# Fitting an antibody to a DUF4176 domain-containing protein

This site on a DUF4176 domain-containing protein from Bacilli poses a mixed chemical problem. Its strands and loops place acidic side chains close to aromatic rings, so a binder has to cover nonpolar surface while offering partners to the polar groups it takes out of water.

Target sequence: MEILPIGSVVQLKNGDIKLMILNRAPLYNQDGVIGYFDYSACIYPAGKIEDQVYFFNNENIEKIYFKGYVDDQEKLFQEQYEEKIKNIQYPKFKVENE

Starting antibody Fv: VH: QVQLVQSGAEVKKPGSSVKVSCKASGGTYKEYVFSWVRQAPGQGLEWMGSILTNKGIANYAQKFQGRVTITADESTSTAYMELSSLRSEDTAVYYCARTRIMKDRHWGQGTLVTVSS VL: DIQMTQSPSSVSASVGDRVTITCRASQGIIRRLNWYQQKPGKAPKLLIYAASNLQSGVPSRFSGSGSGTDFTLTISSLQPEDFATYYCQQSFFDLTFGQGTKVEIK

This is the structural model for those sequences.
Amino acid sequence: MEILPIGSVVQLKNGDIKLMILNRAPLYNQDGVIGYFDYSACIYPAGKIEDQVYFFNNENIEKIYFKGYVDDQEKLFQEQYEEKIKNIQYPKFKVENE
Amino acid sequence: QVQLVQSGAEVKKPGSSVKVSCKASGGTYKEYVFSWVRQAPGQGLEWMGSILTNKGIANYAQKFQGRVTITADESTSTAYMELSSLRSEDTAVYYCARTRIMKDRHWGQGTLVTVSS
Amino acid sequence: DIQMTQSPSSVSASVGDRVTITCRASQGIIRRLNWYQQKPGKAPKLLIYAASNLQSGVPSRFSGSGSGTDFTLTISSLQPEDFATYYCQQSFFDLTFGQGTKVEIK
Repeated sequence: MEILPIGSVVQLKNGDIKLMILNRAPLYNQDGVIGYFDYSACIYPAGKIEDQVYFFNNENIEKIYFKGYVDDQEKLFQEQYEEKIKNIQYPKFKVENE
Repeated sequence: QVQLVQSGAEVKKPGSSVKVSCKASGGTYKEYVFSWVRQAPGQGLEWMGSILTNKGIANYAQKFQGRVTITADESTSTAYMELSSLRSEDTAVYYCARTRIMKDRHWGQGTLVTVSS
Repeated sequence: DIQMTQSPSSVSASVGDRVTITCRASQGIIRRLNWYQQKPGKAPKLLIYAASNLQSGVPSRFSGSGSGTDFTLTISSLQPEDFATYYCQQSFFDLTFGQGTKVEIK
């Protein structure tokens, strides 16, 4: 599974705003249960306003407007990511569609 | 529309256990967190614990650790809360709530548990 | 556990008044703060989630603000149906509720 680099700009299904990816495998606490998502993101182009971020997974992305910067460090991160997720001790949360 | 129906009121003696059920109907059945919150007469709301239903992962408030067990049956969309070693201060209305991840929460009607000798 | 302290414990106000309830967390919770309304004998009803987002079906006279440790629920023009107890609730680490604020109509 290939994840998007930070700085990627996407639009979610059933969404009309652009989001810029900030983190991969962020943690989220739902009522005392901790899980993770593929991404957290801020509003594009305004950026992160206080602590407001959006959480979502690859399957929630409708369109990719820009794929973020990829250097050797990001390539290494992507190579290691699958093993990191395989060993993660938290469940993966899903964003349910209606 | 999601509806949560809890089991009926119970009267228990000190030292016994109670198990309250919470059945959800309507809505999706994929991944939910069930939470249990109680309210003693004239008091505020107090979280007891939560469970991620399809994975059985539970977390409990420190106050109740060791006395509360929260379980879920995904096939029937039902959560359970069992509180053991009951004492008079456990007299309360016990509420369940079901929450979609990052989304809406729906509450059950409450279950009165009275602990008296 | 994160402690949630509400102020005031009660308020008596007239229809049309602006009512403000505050909630303070013992440590930072970013914006992971909900507000509930509860009437006697009823389950709590979610009003505001993530500090400032109005739950669907909740009148626009309710609003929330704040981040970090200090949060506010505002009722811009109190209505007779707003007689209730209001609770803040954090969901940053686990779940804890404030002690409640009782709003009484004069």

Numbering runs sequentially along each chain. All structures and outcomes here are computed, and none has been confirmed by experiment. Each variant is built on, and compared with, the best design so far.

## Phenylalanine in place of heavy-chain Leu52

With phenylalanine at this CDR-H2 position, the modelled interaction gets stronger. Leucine rests against the target's Val33, Pro91 and Phe93, and the larger ring keeps those partners, perhaps covering them more fully. The mutation is carried forward, although heavy-chain Arg100 loses its salt bridge to target Glu98.

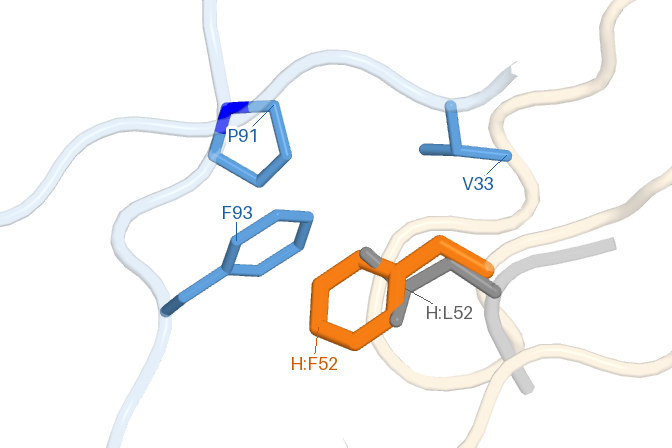
Phenylalanine (orange) in place of heavy-chain Leu52 (gray), with target Val33, Pro91 and Phe93 (blue). Throughout, dashed lines are the polar contacts of just the one model drawn; some don't hold up in repeat predictions, and the text doesn't count them.

## Tyrosines in place of heavy-chain Glu31 and Ser35

These CDR-H1 tyrosines weaken the modelled interaction and are dropped. Tyr31 lies against target Lys94, which glutamate only grazed, while Tyr35 trades serine's hydrogen bond to target Asp31 for packing. Crowding around that aspartate may be the cost, but neither mutation is tested alone.

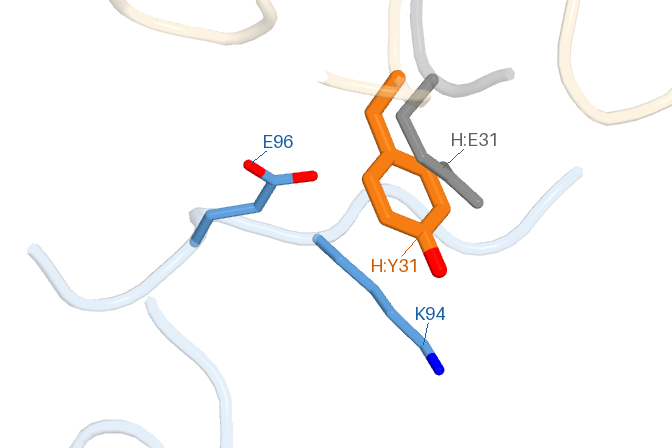
Tyrosine in place of heavy-chain Glu31, with target Lys94 and Glu96.

## Serine in place of heavy-chain Lys103, tyrosine in place of light-chain Arg32

The modelled interaction gets much weaker with this pair, which is discarded. Beforehand, Lys103 in CDR-H3 has no steady partner, whereas Arg32 in CDR-L1 lies against target Tyr28 and hydrogen-bonds to the backbone of target Asn29. The variant cannot be placed reliably on the target, so the cause remains open.

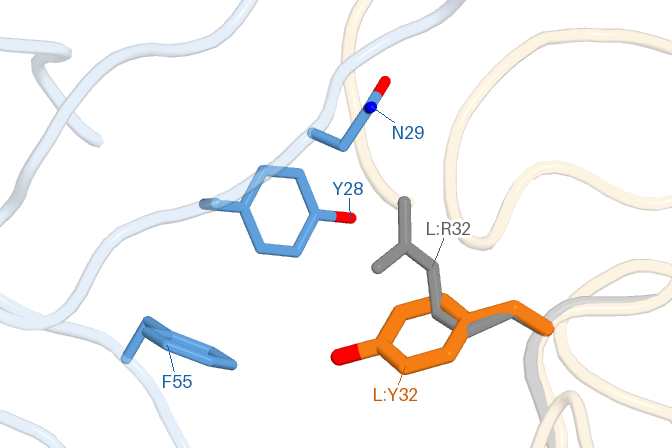
Tyrosine in place of light-chain Arg32, overlaid on the earlier pose, with target Tyr28, Asn29 and Phe55.

## Leucine in place of heavy-chain Met102

Leucine here in CDR-H3 strengthens the modelled interaction and is kept. Like methionine, it nestles among target Tyr28, Phe37 and Phe55 while its backbone hydrogen-bonds to target Gln30. Being less flexible, it may give up less freedom on entering this aromatic pocket. Heavy-chain Arg100 also regains its salt bridge to target Glu98.

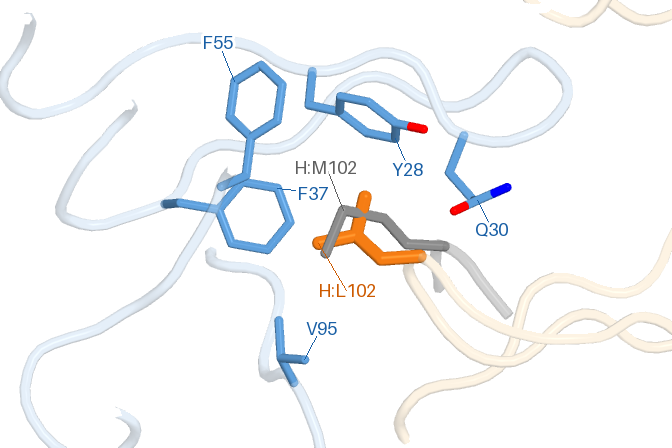
Leucine in place of heavy-chain Met102, with target Tyr28, Gln30, Phe37 and Phe55.

## Leucine in place of heavy-chain Phe52, glycine in place of light-chain Asp94

Together these make the modelled interaction stronger, and both are carried forward. The restored Leu52 touches the same target residues as phenylalanine. In CDR-L3, Asp94 hardly reached the target, but the backbone of Gly94 hydrogen-bonds to target Asn29, as light-chain Phe93 stops doing so. Glycine may let the loop adjust while removing a negative charge near an acidic surface, though the variant does not separate the mutations' effects.

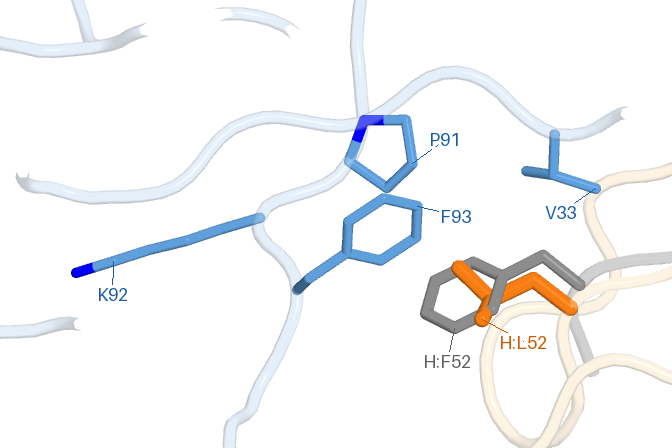
Leucine in place of heavy-chain Phe52, with target Val33, Pro91 and Phe93.

## Leucine in place of heavy-chain Ile51, serine in place of heavy-chain Ile57

This CDR-H2 pair leaves the modelled interaction about the same and is not adopted. Either side chain at position 51 only brushes target Val33. Ser57 gives up isoleucine's packing against target Pro91, suggesting that this contact is dispensable.

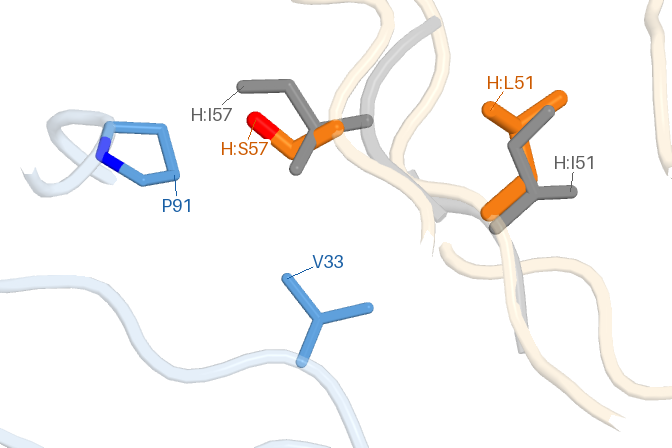
Serine in place of heavy-chain Ile57 and leucine in place of Ile51, with target Val33 and Pro91.

## Leucine in place of light-chain Phe93

The modelled interaction is essentially unchanged by this CDR-L3 leucine. Phenylalanine leans on target Ile34, which leucine scarcely reaches, so that packing seems to add little. Phe93 stays.

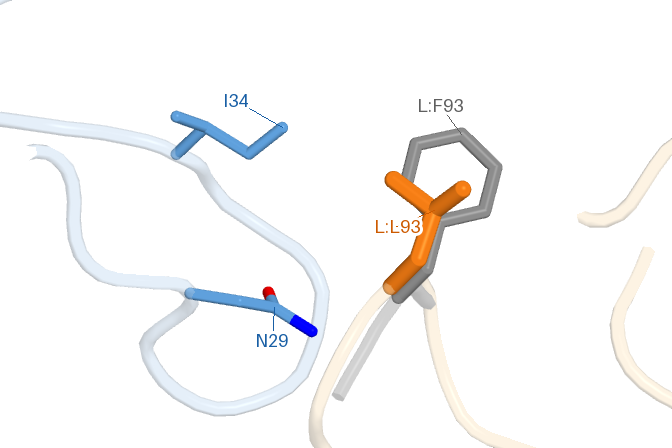
Leucine in place of light-chain Phe93, with target Asn29 and Ile34.

## Tryptophan in place of heavy-chain Ile101

With tryptophan in CDR-H3, the modelled interaction gets far weaker. Isoleucine fits against target Gln30, Phe37 and Phe93, whereas tryptophan meets Phe37, Phe55 and Val95. Neighbouring heavy-chain Leu102 loses its backbone hydrogen bond to target Gln30, and heavy-chain Glu31 and Lys55 lose their bonds to the target backbone. The bulky ring probably pushes the surfaces out of register, and Ile101 is retained.

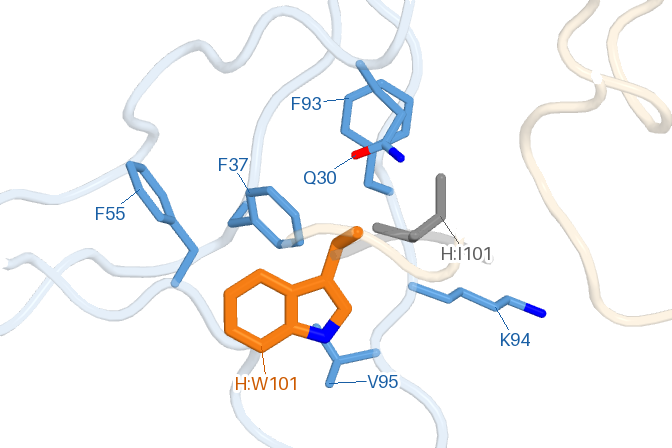
Tryptophan in place of heavy-chain Ile101, with target Gln30, Phe37, Phe55, Phe93 and Val95.

## Leucine in place of heavy-chain Asn59, aspartate in place of heavy-chain Leu102

These mutations greatly weaken the modelled interaction and are discarded. No dependable pose emerges, so only the old contacts offer clues. A leucine side chain cannot reproduce the hydrogen bond from Asn59 in CDR-H2 to the backbone of target Gly32, and Asp102 would bring a charge into the aromatic pocket. Either could be costly.

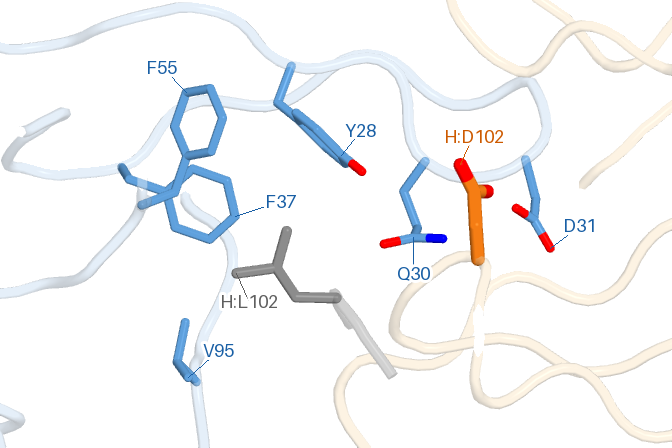
Aspartate in place of heavy-chain Leu102, overlaid on the earlier pose, with target Tyr28, Phe37 and Phe55.

## Threonine in place of heavy-chain Ile57, isoleucine in place of light-chain Phe92

The modelled interaction holds roughly level, and neither mutation is kept. Thr57 loosens the contact with target Pro91. In CDR-L3, the backbone of Ile92 hydrogen-bonds to target Asn29, which phenylalanine only skimmed. The effects may be small or may cancel.

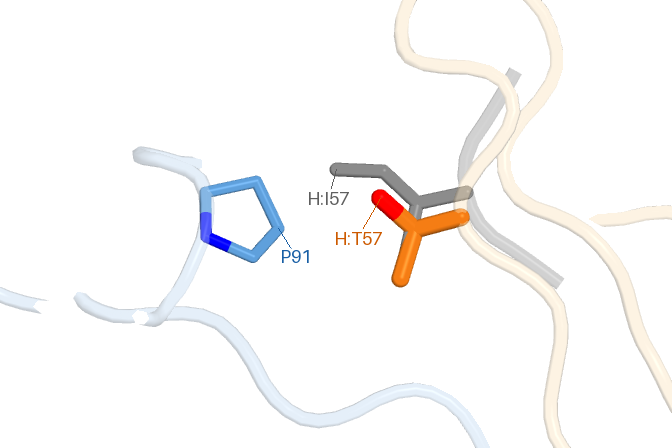
Threonine in place of heavy-chain Ile57, with target Pro91.

## Valines in place of heavy-chain Ile51 and light-chain Ile30

Shortening both isoleucines makes little difference to the modelled interaction. Val51 remains at the fringe of target Val33, while Val30 in CDR-L1 sits more closely against target Asp51, a carboxylate with little to gain from a nonpolar neighbour. Both isoleucines stay.

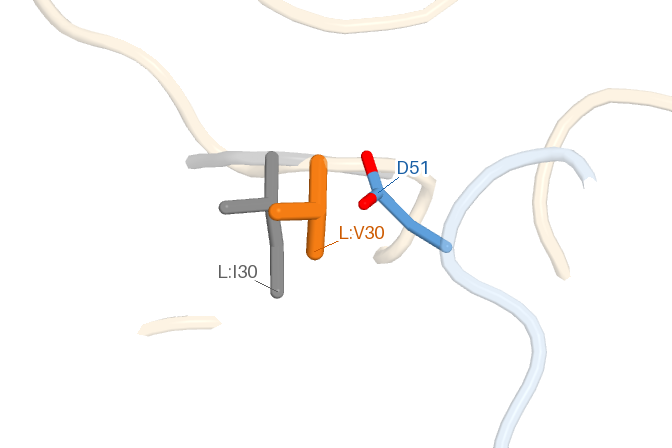
Valine in place of light-chain Ile30, with target Asp51.

## Threonine in place of light-chain Phe92, arginine in place of light-chain Phe93

With polar residues at these CDR-L3 positions, the modelled interaction is much as before. Thr92 gains a backbone hydrogen bond to target Asn29, and Arg93 lacks the ring's contact with target Ile34. Neither ring appears essential, but the variant is not adopted.

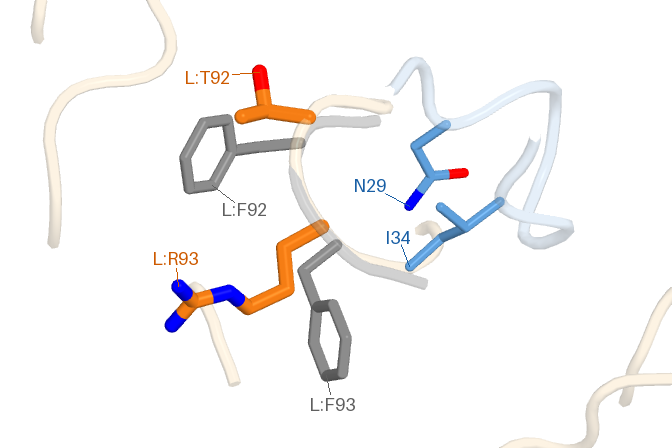
Arginine in place of light-chain Phe93 and threonine in place of Phe92, with target Asn29 and Ile34.

## Lysine in place of light-chain Arg31

Lysine in CDR-L1 gives a comparable modelled interaction, so Arg31 remains. It preserves the packing and salt bridge with target Glu50 but loses the hydrogen bond to that residue's backbone. The charge pairing may matter more than that bond.

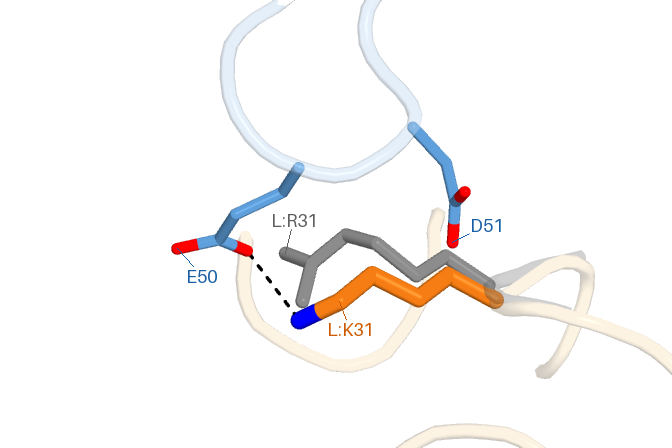
Lysine in place of light-chain Arg31, with target Glu50 and Asp51.

## Lysine in place of heavy-chain Arg105

The modelled interaction gets stronger with this CDR-H3 lysine, which is carried forward. Both side chains form a salt bridge with target Asp31, but the smaller charged tip may fit better around this closely surrounded aspartate. Elsewhere, light-chain Ser67 gains a hydrogen bond to target Asp51, while heavy-chain Lys30 and Glu31 lose backbone bonds to target Glu96.

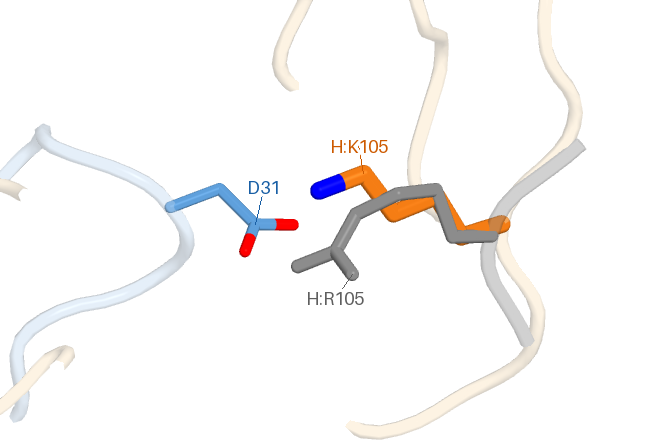
Lysine in place of heavy-chain Arg105, with target Asp31.

## Glutamine in place of light-chain Arg32

Glutamine leaves the modelled interaction about level and is not kept. Arginine's hydrogen bonds to target Tyr28 and Asn29 disappear, along with most of its packing. A new salt bridge from heavy-chain Lys30 to target Glu96 may compensate. Losing this arginine therefore seems insufficient to explain the earlier serine and tyrosine result.

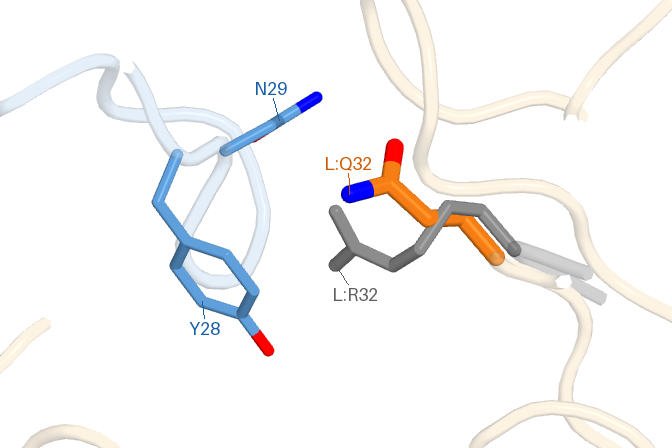
Glutamine in place of light-chain Arg32, with target Tyr28 and Asn29.

## Tyrosine in place of light-chain Phe92

Adding a hydroxyl to this ring has no clear effect on the modelled interaction. Both rings merely graze target Asn29, and the hydroxyl finds no target partner. Phe92 is retained.

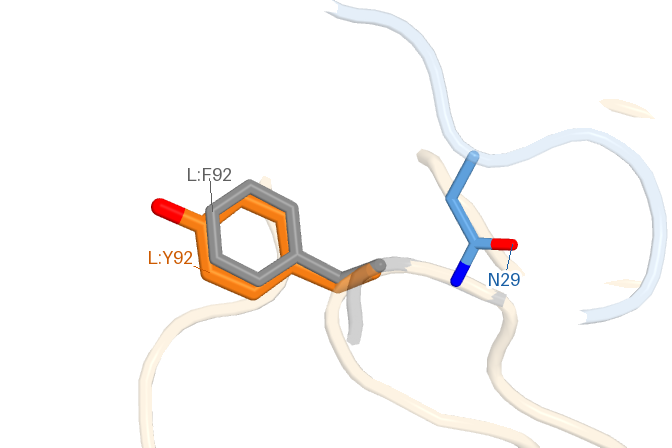
Tyrosine in place of light-chain Phe92, with target Asn29.

## Methionine in place of light-chain Leu95

The modelled interaction stays about the same with this CDR-L3 methionine, which is set aside. Leucine touches target Asp31 and Gly32, and methionine only Asp31, so the glycine contact appears optional.

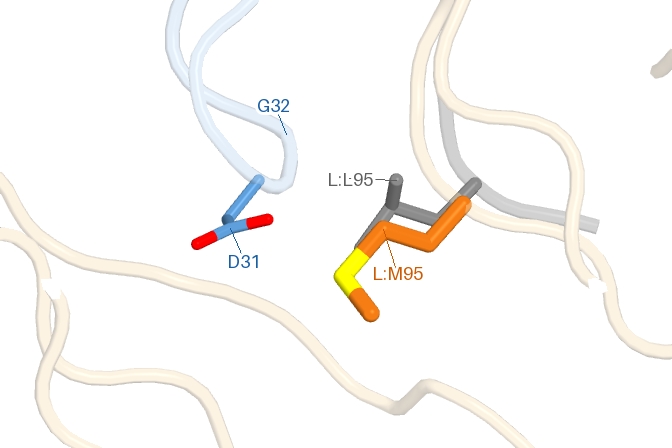
Methionine in place of light-chain Leu95, with target Asp31 and Gly32.

## Glutamine in place of heavy-chain Glu31, valine in place of light-chain Leu95

This pair strengthens the modelled interaction, and both mutations are kept. Gln31 preserves glutamate's hydrogen bond to the backbone of target Lys94, bonds to that of Lys92 as well, and rests against target Phe93. Its amide can donate hydrogen bonds, unlike a carboxylate, which may suit this stretch. Val95 keeps target Asp31 but releases Gly32. Their separate contributions are unknown.

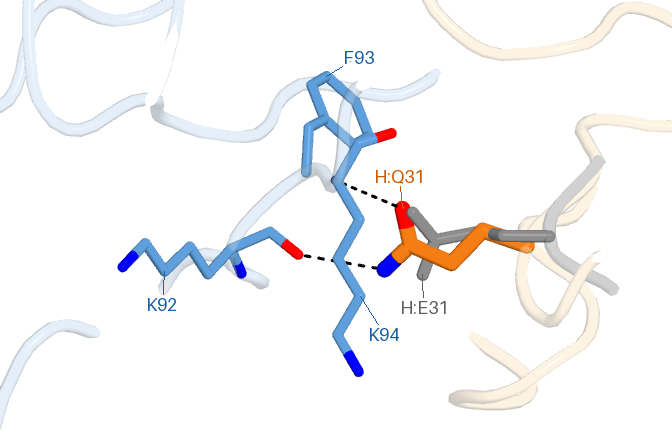
Glutamine in place of heavy-chain Glu31, with target Lys92, Phe93 and Lys94.

## The resulting design

That last variant is the best overall, with a confidently predicted interface and a far stronger modelled interaction than the start. It differs by heavy-chain Gln31, Leu102 and Lys105 and light-chain Gly94 and Val95.

Final sequence: VH: QVQLVQSGAEVKKPGSSVKVSCKASGGTYKQYVFSWVRQAPGQGLEWMGSILTNKGIANYAQKFQGRVTITADESTSTAYMELSSLRSEDTAVYYCARTRILKDKHWGQGTLVTVSS VL: DIQMTQSPSSVSASVGDRVTITCRASQGIIRRLNWYQQKPGKAPKLLIYAASNLQSGVPSRFSGSGSGTDFTLTISSLQPEDFATYYCQQSFFGVTFGQGTKVEIK

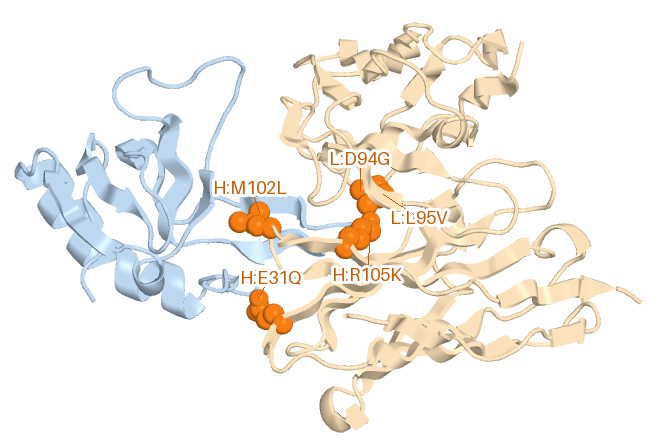
The final complex, with the target pale blue, the binder pale orange and side chains that differ from the start as orange spheres.

## What this target wants

The predictions favor medium-sized aliphatic side chains in CDR-H3: heavy-chain Ile101 and Leu102 together cover target Tyr28, Phe37, Phe55 and Phe93. Beside them, heavy-chain position 52 covers target Val33 and Pro91 with leucine or phenylalanine, the latter preferred in the only direct comparison.

Around target Asp31, they favor lysine over arginine at heavy-chain position 105, accompanied by small hydrogen-bonding residues, heavy-chain Ser50 and Thr99. Light-chain Arg31 or lysine supplies a positive partner for target Glu50. Neutral heavy-chain Gln31 and light-chain Gly94 appear to suit the target's Lys92 to Lys94 backbone and Asn29 respectively, though each arrives with another mutation. Heavy-chain positions 51 and 57 and light-chain positions 92 and 93 tolerate the substitutions tried.

The clearest thing to avoid, in these predictions, is tryptophan's bulk at heavy-chain position 101. Paired mutations also suggest caution with aspartate at heavy-chain position 102, tyrosine at heavy-chain position 35, the loss of heavy-chain Asn59, and heavy-chain Ser103 combined with light-chain Tyr32.